Scientist: The target is a bacterial probable zinc-binding domain-containing protein: MESRFEPRVLICSECHEEFAFTVAAQQYFAERGYTEDPKRCKACHMRYKKSQRDQHHPEPVAQNSSDPE

The starting nanobody, numbered sequentially like the target, is: QVQLQESGGGLVQAGGSLRLSCAASGNISSDVIMGWYRQAPGKERELVASILSERITKYADSVKGRFTISRDNAKNTVYLQMNSLKPEDTAVYYCAADLDYGVSLSRGSADEYDYWGQGTQVTVSS

Folding the sequences together gives this model.
Amino acid sequence: MESRFEPRVLICSECHEEFAFTVAAQQYFAERGYTEDPKRCKACHMRYKKSQRDQHHPEPVAQNSSDPE
Amino acid sequence: QVQLQESGGGLVQAGGSLRLSCAASGNISSDVIMGWYRQAPGKERELVASILSERITKYADSVKGRFTISRDNAKNTVYLQMNSLKPEDTAVYYCAADLDYGVSLSRGSADEYDYWGQGTQVTVSS
């Protein structure tokens, strides 16, 4: 049995645009036992999560107090 | 840790050609999506081309037929062959990569990519 995946293109259930389902992502899904493809593209997934938390949106910066850039 | 380094930019006359290279250092494999973006002065960063595999590529309408994206998996490097260059192609060109899933092939919002190079300037004189 070949254990290799091939890159696939899926359709986002929210925005209906094509999005990448990479080999790396498929390997991650298989490792965790997920049997279903992702339904949302990355942008729609991130927008959904942001809307859930925008009430007390911290002002996070990847560079905390280490260095301004 | 993933680092991306663009090269191949420069000054070229309209109608000319350039080939950009994006070398990845670290453990990026051919299993991810990579793309080229550009940003002209006063404009937002826009998708130029993306590659998921040799058979799965996308291009901005403004560059179709003139630009070709390709990947050398053995060198972990992505290329952008730019032909028939025009002054409106003048911009800083950025290489980007995403190790997860879900990057839109057509919209290609810059917010979807986790790793970026520092950029290489392309200037097309008339």

All structures and binding outcomes here are predictions, with no experiment behind them.

The first round mutates the binder's L to V at position 52 in CDR2 and L to P at 105 in CDR3. Neither leucine has a reliably placed partner. Is this variant better, worse or the same?

Colleague: Worse, by prediction. Neither design docks convincingly, so contacts offer no explanation. The starting sequence stays the parent.

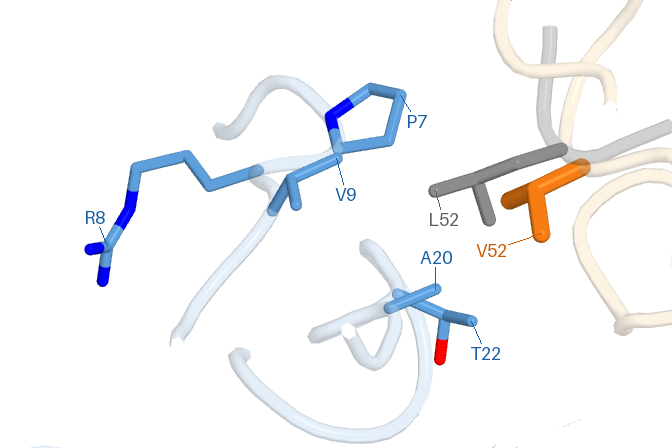
L to V at 52 near target P7, V9 and A20, with the old side chain gray, the new orange and target residues blue. Each close-up shows one of several predicted models, with close polar atoms joined by dashes; the text counts only contacts that most of the models share.

Scientist: Next, L to P at 105 comes with S to G at 106, both without dependable contacts. What is the net effect?

Colleague: A predicted loss. The pose remains uncertain, and the parent stays.

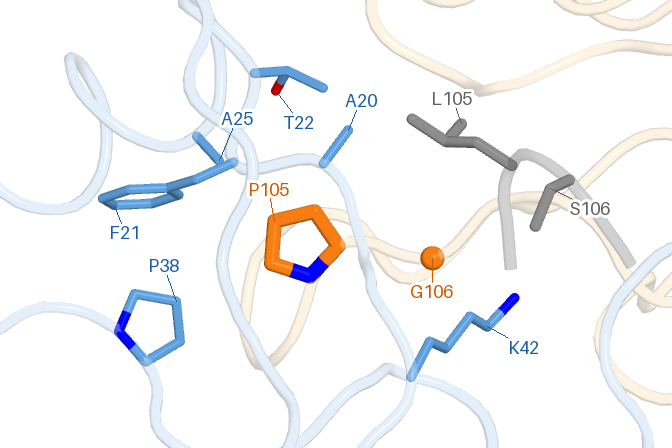
L to P at 105 and S to G at 106 near target A20, F21 and K42, with the old binder overlaid on the new pose.

Scientist: How would binding shift with K to R at 58 in CDR2, where the lysine has no settled partner?

Colleague: It would probably strengthen. R58 forms a salt bridge with target E18, perhaps because arginine's broad, charged tip pairs readily with a carboxylate. This becomes the parent.

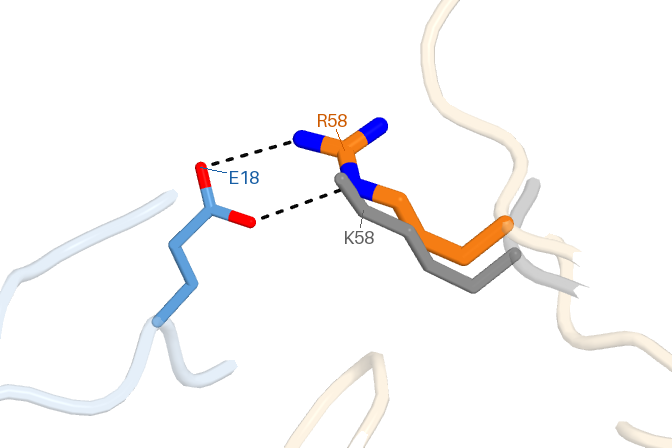
K to R at 58, with target E18.

Scientist: In CDR3, Y101 rests against target F21, A25, F29 and P38, while S104 grazes E17, E18 and F19. Do Y to W at 101 and S to R at 104 improve affinity?

Colleague: Yes, predicted affinity rises greatly, and both carry forward. W101 contacts target F19, F21, A25, P38, C41 and H45, and R104 lies against E17 and C41. Binder R107 gains a salt bridge to E17, though L99 loses a hydrogen bond to T22's backbone. The larger ring plausibly covers more hydrophobic surface while arginine suits the acidic strand, but the credit is shared.

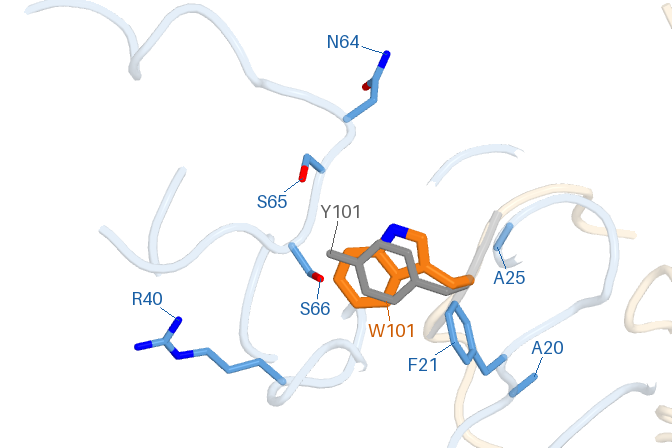
Y to W at 101, with target A20, F21, A25 and R40.

Scientist: Now W to D at 101, on that patch, and D to V at 111, which has no lasting contact. Better or worse than the parent?

Colleague: Far worse, as modelled. D101 touches only target A25. A small, charged side chain probably cannot replace the ring on nonpolar surface, though V111, still without a partner, could contribute.

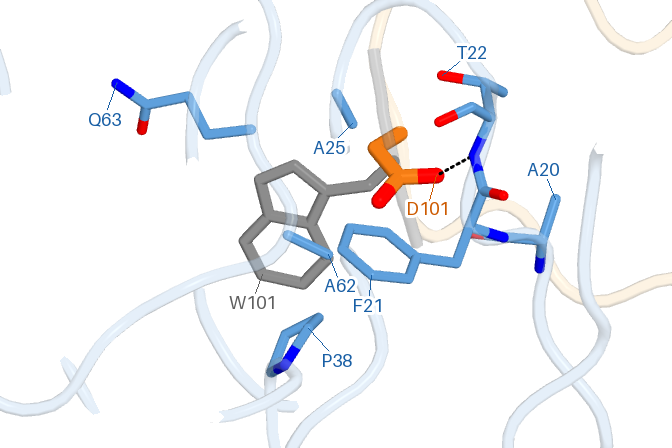
W to D at 101, with target F21, A25 and P38.

Scientist: In CDR3, S106 brushes target E18 and D114 brushes K42. What is the net effect of S to T at 106 and D to N at 114?

Colleague: A computed gain, so both join the parent. The same faint contacts persist, leaving the gain unexplained.

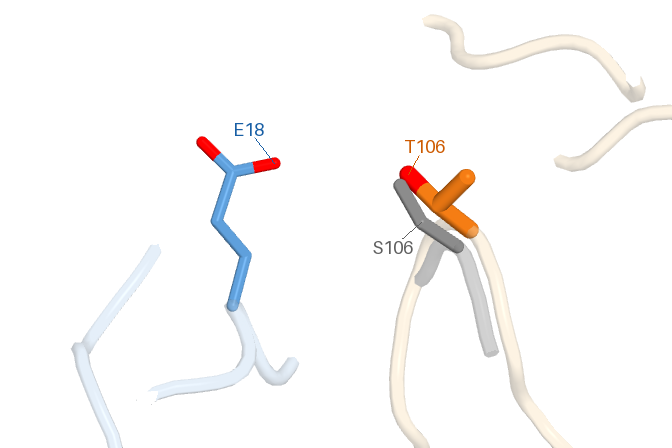
S to T at 106, with target E18.

Scientist: Binder V103 hydrogen-bonds to target A20, backbone to backbone. How would binding shift with V to L there?

Colleague: It would likely weaken greatly. The bond survives, and binder D31 gains contacts with target T22, V23 and A24, while L52 loses T22 and W101 loses H45. These mixed changes don't explain such a drop.

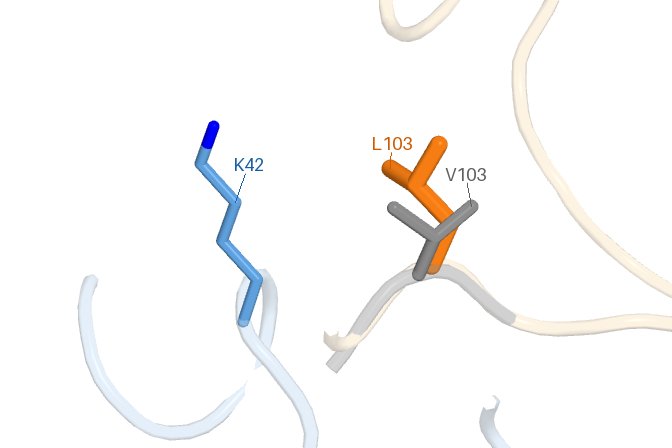
V to L at 103, with target K42.

Scientist: Binder L52 sits against target P7, A20 and T22, and D98 in CDR3 forms a salt bridge with K42. Do L to T at 52 and D to S at 98 improve affinity?

Colleague: No, predicted affinity drops sharply. T52 only skims A20, S98 has no stable partner, and binder W101 loses target F21. Threonine may be too short and polar to fill leucine's place, but neither mutation is isolated.

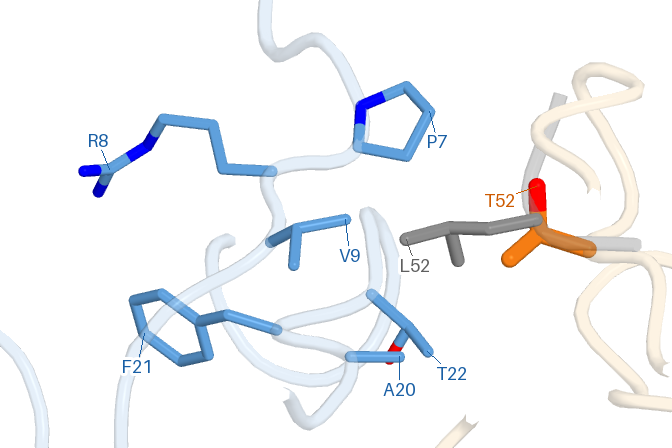
L to T at 52, with target P7, A20 and T22.

Scientist: Binder R58 pairs with target E18, and E112 in CDR3 hydrogen-bonds to K42's backbone. How does R to Y at 58 with E to Y at 112 compare?

Colleague: Far worse in the prediction, with no reliable pose left. Tyrosine cannot make the salt bridge to E18, which may be part of the cause.

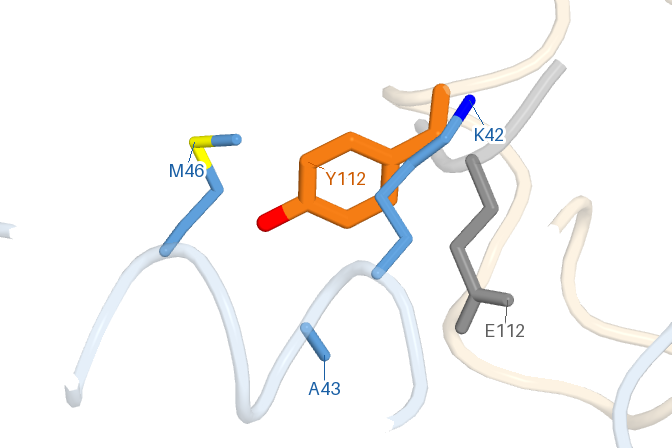
E to Y at 112 near target K42, A43 and M46, with the variant overlaid on the parent's pose.

Scientist: What is the net effect of R to H at 107, which pairs with target E17, and E to R at 112, which bonds to K42?

Colleague: A large predicted loss. H107 touches E17 without a salt bridge, and R112 hardly meets K42. Binder D100 gains a bridge to K42, but two other polar links are gone. Histidine is mostly neutral and arginine may repel the lysine, so both could hurt.

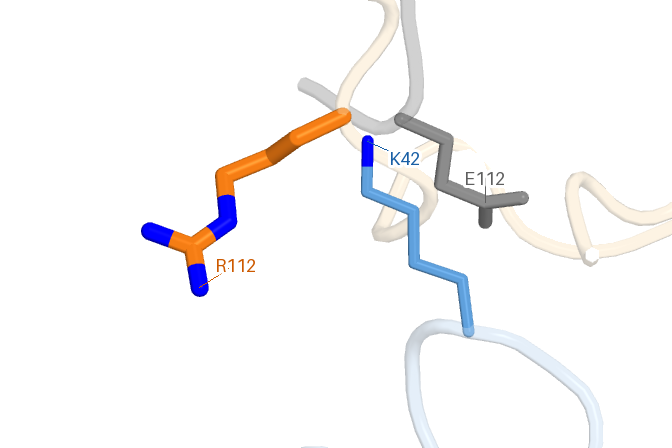
E to R at 112, with target K42.

Scientist: This round has D to N at 31 in CDR1, L to I at 52, I to F at 56 in CDR2 and R to S at 104. D31 bonds to the backbone of target V23 and A24, L52 covers P7, A20 and T22, I56 meets V9, and R104 meets E17 and C41. How would binding shift?

Colleague: It would likely weaken greatly, and the docking becomes uncertain. Reshaping two hydrophobic contacts while removing arginine's reach may be too disruptive, but no single culprit emerges.

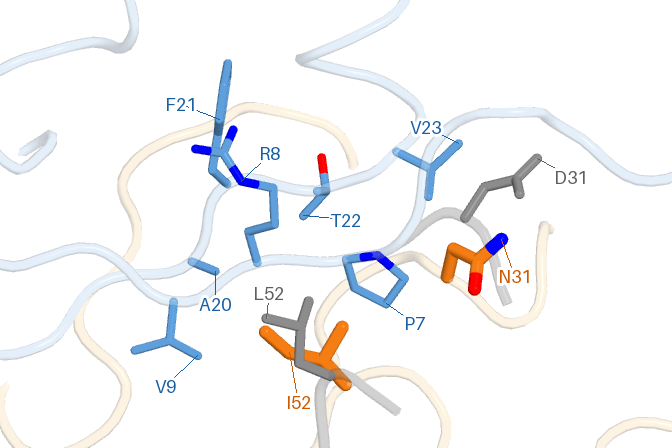
L to I at 52 and D to N at 31, with target P7, A20, T22 and V23.

Scientist: Next are S to G at 53 and R to D at 55 in CDR2, plus D to A at 98 and V to Q at 103. S53 grazes target P7, R55 has no regular partner, D98 pairs with K42, and V103 bonds to A20. Does affinity improve?

Colleague: Yes, predicted affinity improves, and all four enter the parent. G53 still grazes P7, D55 and A98 lack stable contacts, and Q103 keeps the backbone bond. So D98's salt bridge appears dispensable here. Binder D31 gains T22 contact and hydrogen bonds to the V23 and A24 backbone, but that also happens with leucine at 103, so the cause remains unclear.

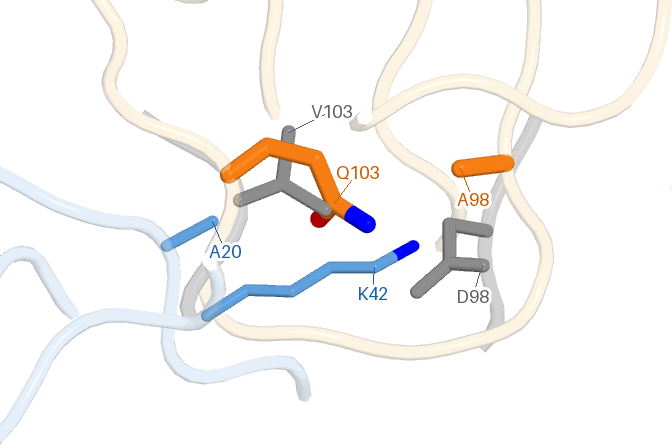
V to Q at 103 and D to A at 98, with target A20 and K42.

Scientist: Now D to R at 31, Q to T at 103, R to K at 107 and E to G at 112. The old residues engage target T22 through A24, A20, E17 and K42, respectively. Better, worse or the same?

Colleague: Far worse, by prediction. R31 bonds backbone to backbone with V23 and A24 and reaches Q27. T103 and K107 keep their bonds, but G112 loses K42. That loss may matter, as may removing aspartate from the start of the target's helix, where negative charge is generally favorable.

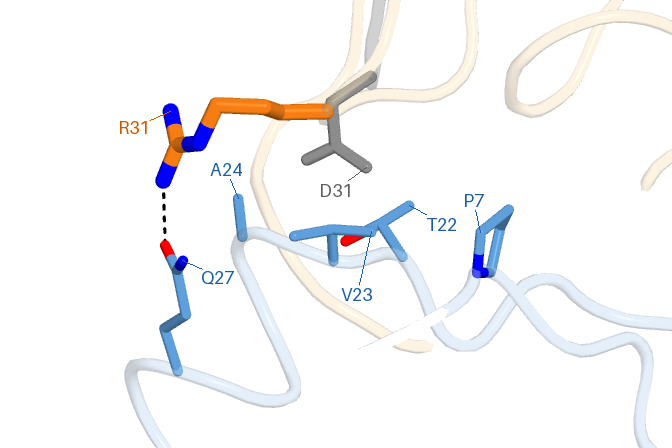
D to R at 31, with target T22, V23, A24 and Q27.

Scientist: Take G to A at 53, L to W at 105, R to K at 107 and D to E at 111. G53 and D111 skim target P7 and K42, R107 pairs with E17, and L105 touches V9 and F19 while bonding to E18's backbone. What is the net effect?

Colleague: A large computed loss, with no trustworthy pose. Tryptophan might crowd the strand pairing, though any of the four could contribute.

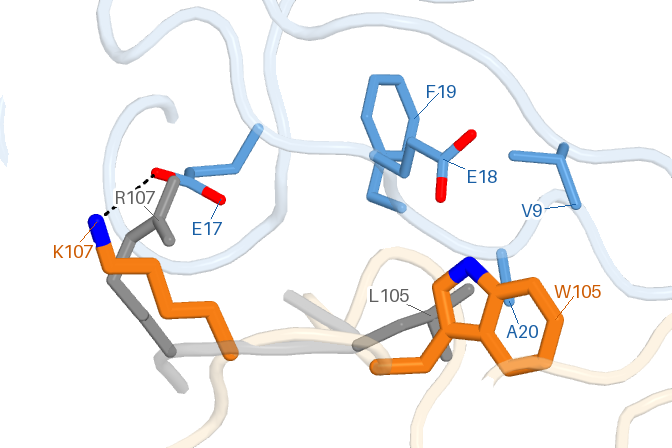
L to W at 105 and R to K at 107, with target V9, E17, E18 and F19.

Scientist: How would binding shift with D to M at 31, which caps the target helix at V23 and A24, and L to V at 105, which touches V9 and F19?

Colleague: It would likely weaken. M31 touches V23 and A24 but bonds only to A24. V105 keeps the E18 backbone bond and contacts E18 through A20, losing V9. Methionine cannot cap a helix as aspartate does, and valine is probably too short.

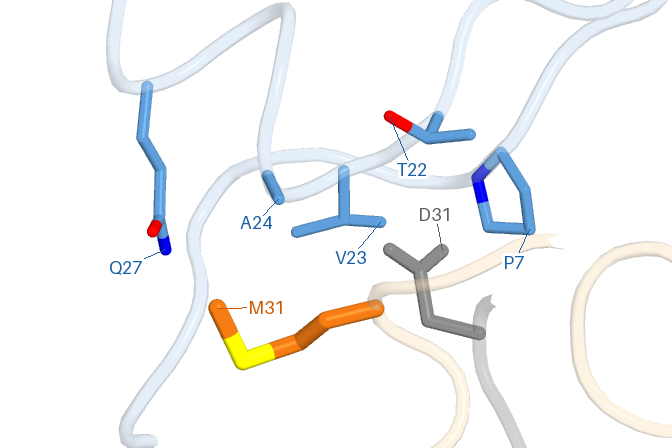
D to M at 31, with target T22, V23 and A24.

Scientist: Do D to K at 31, at that helix, and G to D at 102, whose backbone bonds to target A20 and K42, improve affinity?

Colleague: No, predicted affinity falls steeply, and no credible pose remains. Lysine likely suits the helix start poorly, and there may be no room for a side chain at 102.

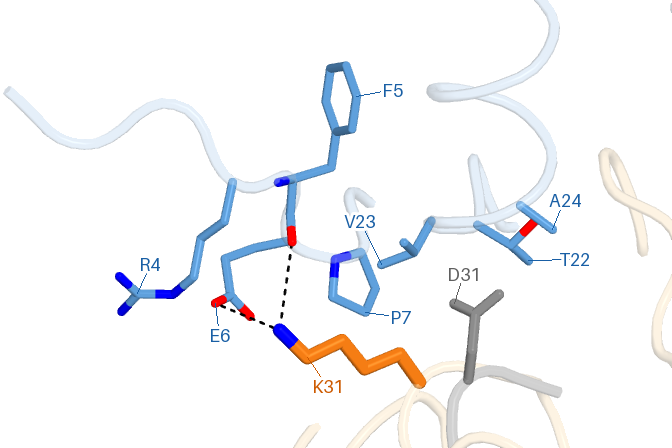
D to K at 31, with target T22, V23 and A24.

Scientist: Which design is best overall?

Colleague: The parent from round twelve, with a confidently modelled interface and far better predicted binding than the start: QVQLQESGGGLVQAGGSLRLSCAASGNISSDVIMGWYRQAPGKERELVASILGEDITRYADSVKGRFTISRDNAKNTVYLQMNSLKPEDTAVYYCAAALDWGQRLTRGSADEYNYWGQGTQVTVSS

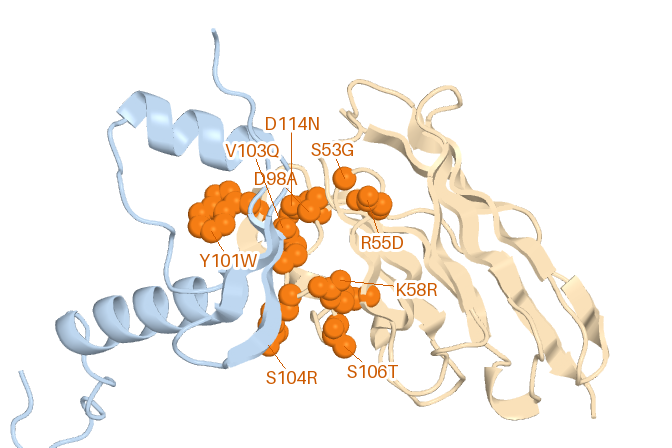
The final complex, with the target pale blue, the binder pale orange and side chains that differ from the start as orange spheres.

Scientist: What does this target want from a binder?

Colleague: The predictions favor a CDR3 that pairs with the target's E18 to A20 strand through the backbones of G102, Q103 and L105. They favor a large aromatic at 101 against target F19, F21, A25, F29 and P38, and aliphatic side chains at 52, 56 and 105 around P7, V9 and A20. Arginines at 58, 104 and 107 suit target E17 and E18, acids at 100 and 112 suit K42, and aspartate at 31 suits the helix start.

They disfavor leucine at 103. On weaker evidence, since these mutations come in groups, they also disfavor shrinking 101, enlarging 102, reshaping 52 or 105, and giving up the charges at 31, 58 or 112.